The target is co-chaperonin GroES from Peptoniphilaceae: MNLKPLEDKLVIKKIEKEETTKSGIVLPSSAKEESNMAEVIAIGKGILDDEKKKDEIQVGDKIIFSKYAGSELEVEDEKFTIIKFSDILAVIK

The starting minibinder is: SNLLELSNEQAREIFRDIVEVIRRRIEEIEEGDIEKVINMIATLYDFIRNMVEDEELRIEFFRELLEVMREFLRRLEELRENQ

Structure prediction before any mutation:
């Protein structure tokens, strides 16, 4: 996959959550929506060229990002999200 | 279980980081930023509900989340008074 985000954007892939627990407790539809966790797939050049930002995020990092941020797209049956660097709330190390 | 499990120490660090981002945005808020802060607060709520397993820690985080929401409302009132 060779998506190249522009400027200060990132391509992320949301980490899927299971819709139910193994015990059979079914979470309602409202509780099984998008994950706010994602893996960084690609990093825009505006971030890589920024001395303050380039060392805060790396491809493969897991992040938490703001709800409803970004634009979703599908490439070859895989879903990705494009967000801005400013949409990142935490990096999970 | 989900794909990522967090220890209590990891959860505290992530929670603190998210709260810091939210508080910074609240202090810098301009008219166009209100929805961004709301979305960040919602994200923090989901984090507490979905990624924090320790009940005592969850309650602690919800209490601080309420304080963050009160800070947000106070900031909004300040902005209205200055208009």
């Amino acid at each position: 996959m060779n998506l190249k985000p522009l400027e200060d954007k990132l391509v992320i892939k949301k980490i899927e959550k299971e819709e139910t627990t193994k015990s059979g407790i079914v979470l309602p539809s409202s509780a099984k929506e998008e994950s706010n966790m994602a893996e960084v797939i690609a990093i825009g050049k505006g971030i890589l060229d920024d001395e303050k930002k380039k060392d805060e995020i790396q491809v493969g990092d897991k992040i938490i990002f703001s709800k409803y941020a970004g634009s979703e797209l599908e490439v070859e049956d895989e879903k990705f999200t494009i967000i801005k660097f400013s949409d990142i709330l935490a990096v999970i190390k | 279980s989900n794909l990522l499990e967090l220890s209590n120490e990891q959860a505290r660090e992530i929670f603190r980081d998210i709260v810091e981002v939210i508080r910074r945005r609240i202090e810098e808020i301009e008219e166009g930023d209100i929805e961004k802060v709301i979305n960040m607060i919602a994200t923090l709520y989901d984090f507490i509900r979905n990624m924090v397993e320790d009940e005592e820690l969850r309650i602690e985080f919800f209490r601080e989340l309420l304080e963050v929401m009160r800070e947000f409302l106070r900031r909004l009132e300040e902005l209205r008074e200055n208009q």

Every structure and change in binding here is predicted, not measured.

What is the expected binding outcome of L6I + A42R? Probably no change, so neither substitution is kept. Binder loop residue 6 loses its faint touch on target I92. In helix 2, R42 rests against target K67 as alanine did, but brings like charges together. Binder R49 gains a salt bridge to target E33 while binder D46 stops packing on K67, so gains and losses may cancel.

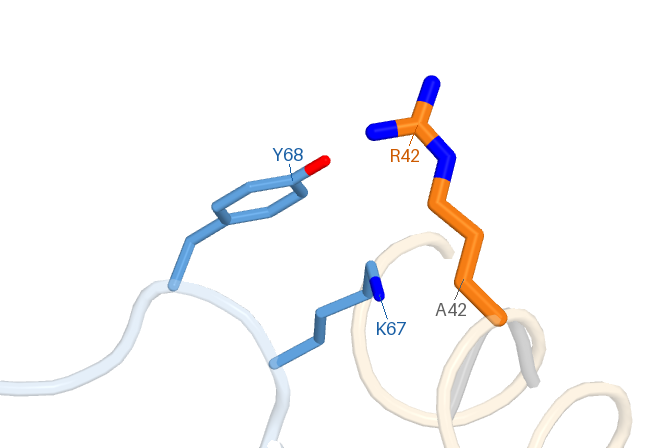
A42R near target K67 and Y68, with the old side chain gray, the new one orange and target residues blue. Only one of the repeated predictions is pictured each time, with dashes for its possible hydrogen bonds; the text counts only contacts that most of the models share.

If the binder carried L3M + D17S + I18L + T43E, would its predicted binding get stronger? No, it would weaken, and the starting design stays. The mutant has no reliable placement on the target. Originally, helix 1's I18 meets target I64 and L89, while helix 2's T43 fits against target N36, S66 and L89 and hydrogen-bonds to the K67 backbone. A longer, charged glutamate may not fit there, though no substitution is tested alone.

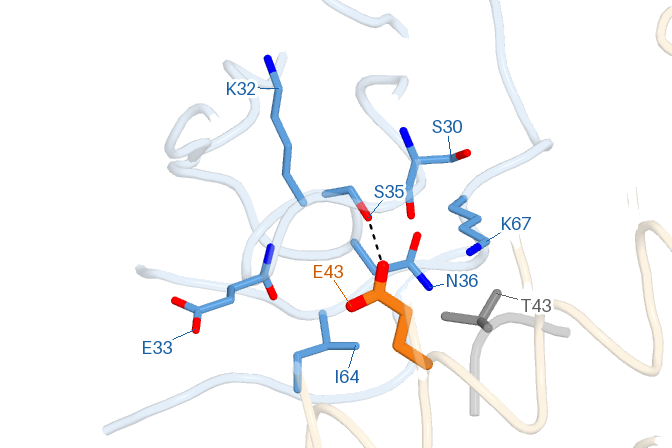
T43E amid target S30, K32, E33, S35, N36, I64 and K67.

Briefly: D17S + I18M + M51N + I59R and predicted binding? No effect, and none is retained. In helix 1, S17 gains a hydrogen bond to the backbone of target L89, and M18 preserves the hydrophobic contacts with target I64 and L89. In helix 2, however, the short, polar N51 lets go of target M37, and D46 no longer packs on target K67, perhaps offsetting the gain. Binder residue 59 makes no steady contact either way.

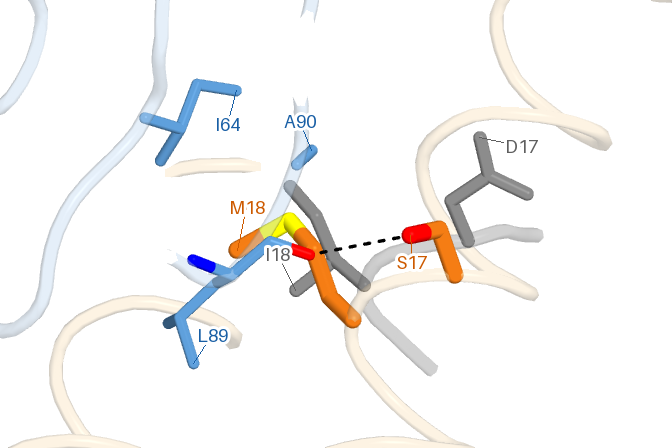
I18M and D17S beside target I64, L89 and A90.

Would swapping the best design so far for the N2P + D17Q mutant improve predicted binding? Yes, and both substitutions carry forward. Binder D17 only grazes target L89 and A90, whereas the longer glutamine lies against A90 and hydrogen-bonds to the V91 backbone. That reach plausibly explains the gain, since loop residue P2 has no lasting contact. Nearby, binder L4 trades target I92 for K17.

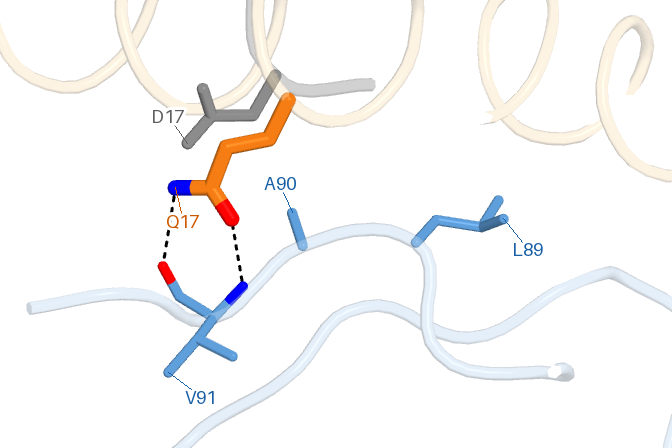
D17Q beside target L89, A90 and V91.

What is binding expected to do with K36D + A42D, both in helix 2? Probably improve, making this the best design so far. Binder D42 keeps alanine's contact with target K67 and adds a salt bridge, which the earlier arginine could not offer. Binder residue 36 only brushes target S66 before and after. The new charge pair may outweigh the packing lost by binder L4 on target K17 and binder D46 on K67.

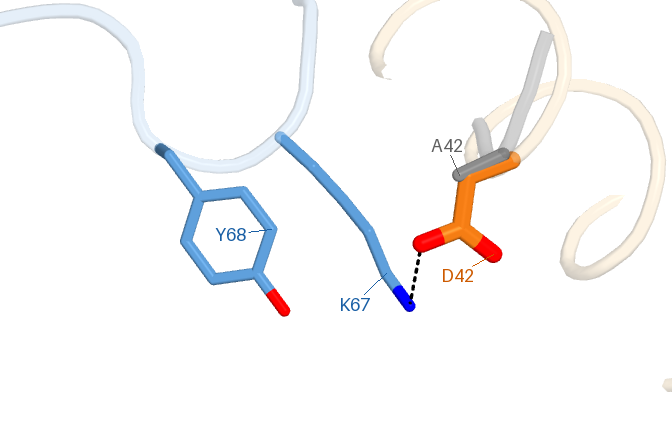
A42D next to target K67 and Y68.

With L4F + L6F + E13D + I18M, would the binder be predicted to hold more tightly? Yes, and all are kept. In the binder's opening loop, F4 adds target I15 to its M37 contact, and position 6, previously unengaged, now covers target M37 and I92. M18 still meets target I64 and L89 and gains a backbone-to-backbone hydrogen bond with L89, while D13 just skims target V91 and K93. Broader hydrophobic coverage is a likely benefit, though the credit cannot be divided.

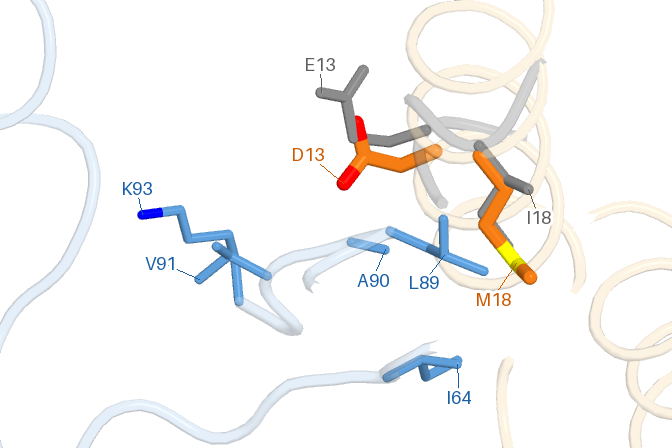
I18M and E13D near target I64, L89, A90, V91 and K93.

In short: R25F + D46E and modelled binding? Greatly impaired, so the mutant is dropped. F25 in helix 1 presses on target S86, which arginine scarcely reached. E46 keeps its negative charge but loses the salt bridge to target K67, only grazing it and N36. This suggests that side-chain length matters as well as charge, although an aromatic ring against polar S86 may also cost something.

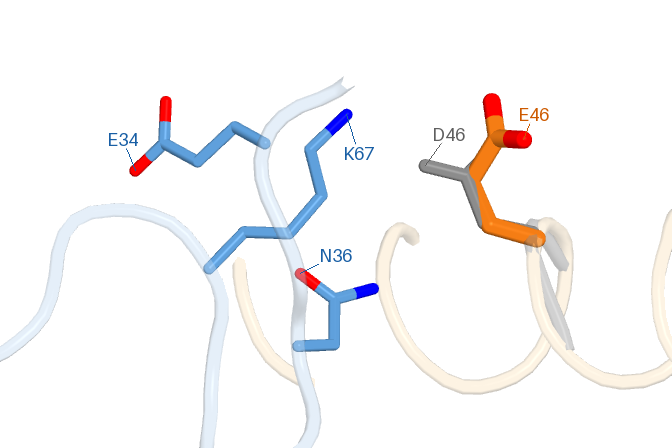
D46E near target E34, N36 and K67.

Would replacing the best design so far with V19A + I41V help predicted binding? No, it is a lateral move and is not adopted. These positions, in binder helices 1 and 2, have no steady target contact before or after being trimmed. Binder R25 picks up a hydrogen bond to the backbone of target S86, without evident benefit.

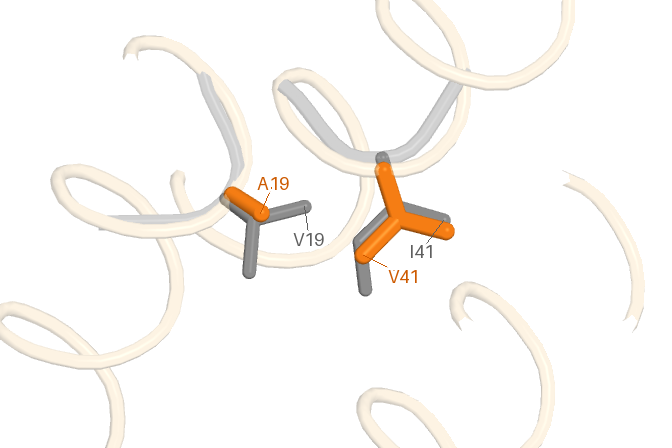
V19A and I41V, with no target residue close enough to draw.

What binding outcome is expected from F4V + Q17V? Probably a large loss, so F4 and Q17 stay. Binder V4 reaches target M37 but no longer I15. V17 still contacts target A90, but its nonpolar side chain cannot hydrogen-bond to the V91 backbone. The backbone bond between binder M18 and target L89 also vanishes. The smaller residues seem to loosen both loop and helix.

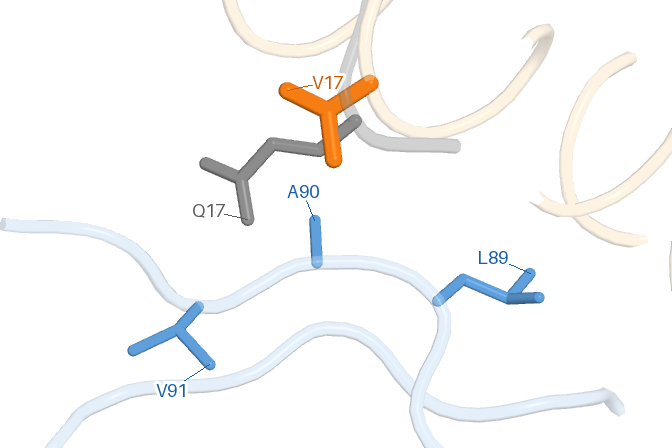
Q17V beside target L89, A90 and V91.

If the binder carried F6W + D13Y, would its computed binding strengthen? No, it would weaken, and both are discarded. Binder W6 covers the same target M37 and I92 as phenylalanine, and Y13 remains marginal at target V91 and K93. Binder R25 again bonds to the target S86 backbone. The contacts do not explain the decline, though the extra bulk gains these positions no new partners.

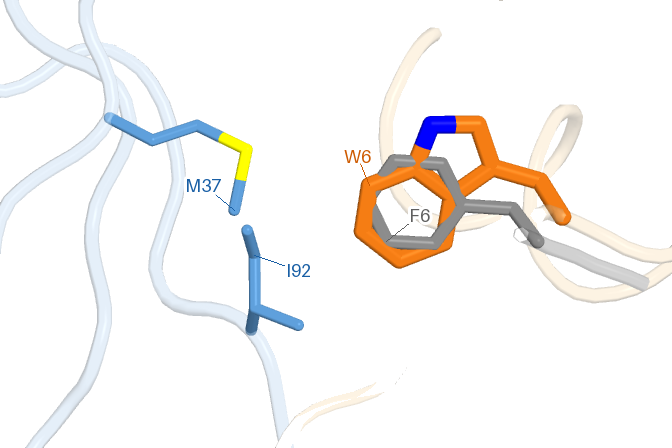
F6W against target M37 and I92.

Briefly: F6R + M40L and expected binding? Severely impaired, so neither is kept. Binder R6 hardly reaches target M37 and I92, hydrophobic residues poorly suited to a charged group. Binder F4 also loses target I15, and M18 loses its backbone bond to target L89. In helix 2, L40 adds target S66 to its L89 contact, and R25 bonds to the target S86 backbone, but these apparently cannot compensate.

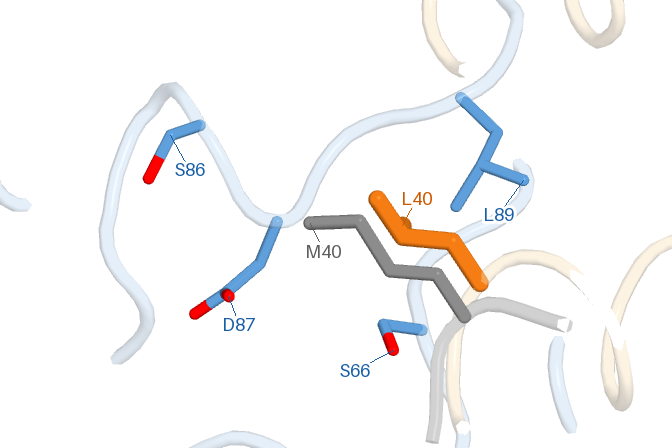
M40L near target S66, S86, D87 and L89.

Would exchanging the best design so far for M51Q + E55P improve modelled binding? Yes, and both carry forward. Binder Q51 maintains methionine's contact with target M37, which the shorter asparagine lost earlier. P55 makes no steady target contact, but proline might stabilize the start of helix 3. The contacts themselves leave the gain unexplained.

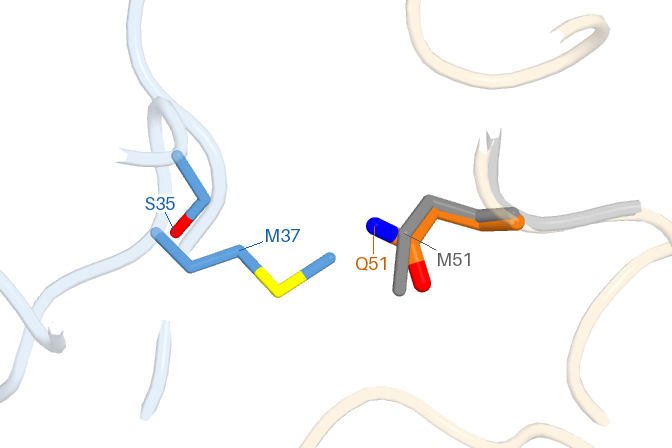
M51Q beside target S35 and M37.

What is the expected effect of E5D + I29L on binding? Probably none, and the best design so far stands. Both are conservative substitutions in binder loops, and neither position holds onto the target before or after.

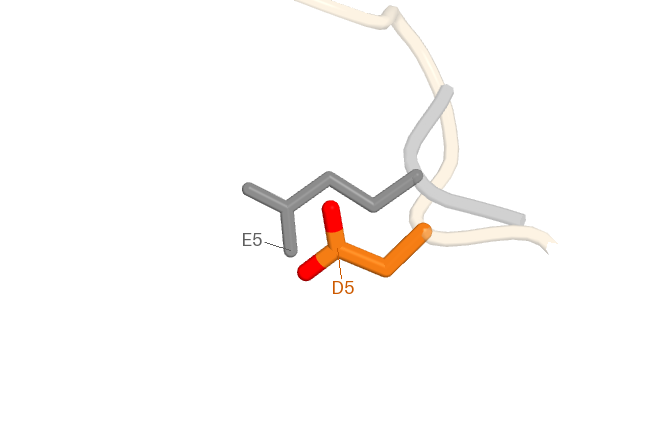
E5D, with no target residue near enough to show.

Would a binder with E35R + R63A be predicted to bind more strongly? No, more weakly, so it is set aside. These positions, in binder helices 2 and 3, lack steady target contacts in either form. The charge changes might disturb the binder's own fold, but the interface offers no explanation.

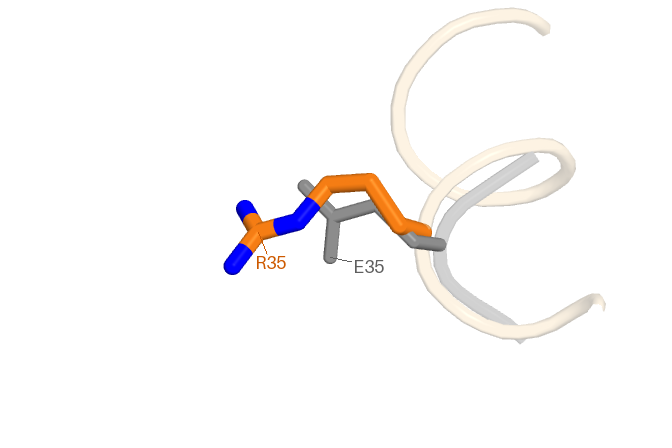
E35R, with no target residue in drawing range.

In brief: F6E + M18Q + R25Q + M40V and predicted binding? Sharply impaired, and the mutant is rejected. Its position on the target is uncertain, so new contacts cannot be read. Binder F6 and M18 had covered target M37, I92, I64 and L89, and polar replacements plausibly suit that surface badly. Shortening binder M40, another partner of L89, may contribute, as may changing the peripheral R25.

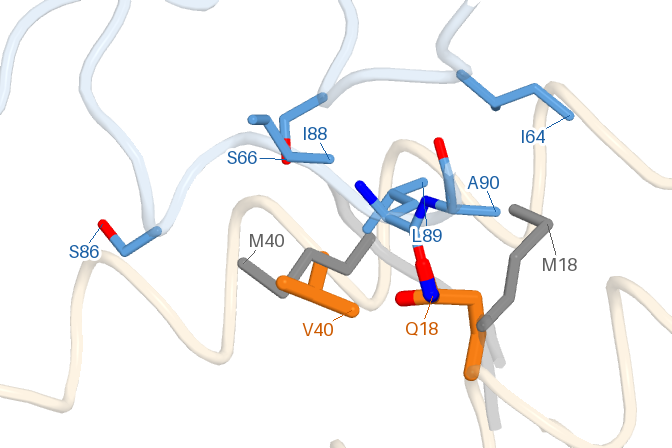
M18Q and M40V near target I64, S66, S86, I88, L89 and A90.

Would trading the best design so far for E53A + I59R improve computed binding? No, it is a setback and is not kept. Neither binder position, in a loop and helix 3 respectively, steadily touches the target, and binder L3 even gains contact with target I15. The contacts do not account for the loss. I59R also appeared in a neutral mutant, so it cannot simply be blamed.

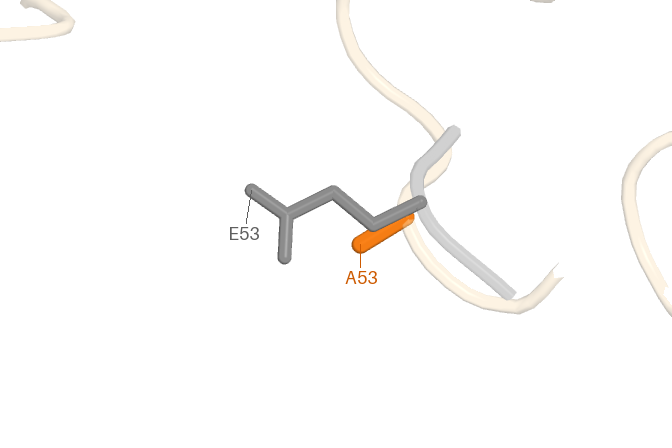
E53A, with no target residue close enough to appear.

The best design overall, predicted to bind far better than the start and with a confidently modelled interface, carries N2P + L4F + L6F + E13D + D17Q + I18M + K36D + A42D + M51Q + E55P: SPLFEFSNEQARDIFRQMVEVIRRRIEEIEEGDIEDVINMIDTLYDFIRNQVEDPELRIEFFRELLEVMREFLRRLEELRENQ

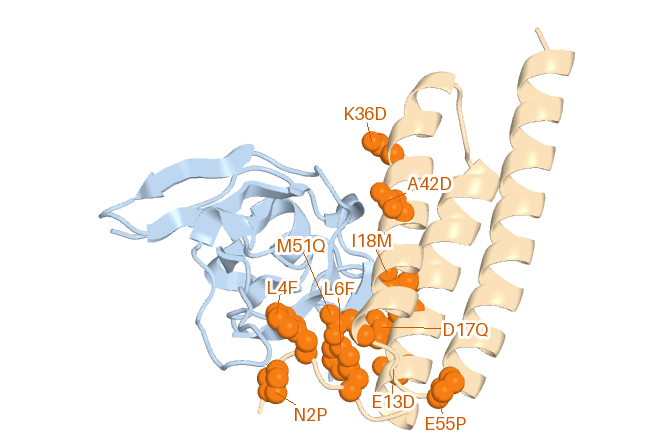
The final complex, with the target pale blue, the binder pale orange and side chains that differ from the start as orange spheres.

For this target, the predictions favor hydrophobic coverage held in place by specific polar contacts. Phenylalanines at binder positions 4 and 6 cover target M37, with F6 joining binder I14 on target I92. Binder M18, V21, M40 and F47 supply nonpolar side chains around target I64 and L89, and position 51 appears to need glutamine's or methionine's length to reach M37. Binder Q17, M18 and T43 hydrogen-bond to the target backbone at V91, L89 and K67 respectively, while aspartates at binder positions 42 and 46 pair with the charge of K67.

The predictions disfavor mutants that put charge at binder position 6, shrink 4 and 17 to valine, make 18 polar, or place glutamate at 43 or 46, although each was tested alongside other substitutions. Extra aromatic bulk at 6 and 13 is not rewarded either, and even charge changes away from the interface can lower predicted binding.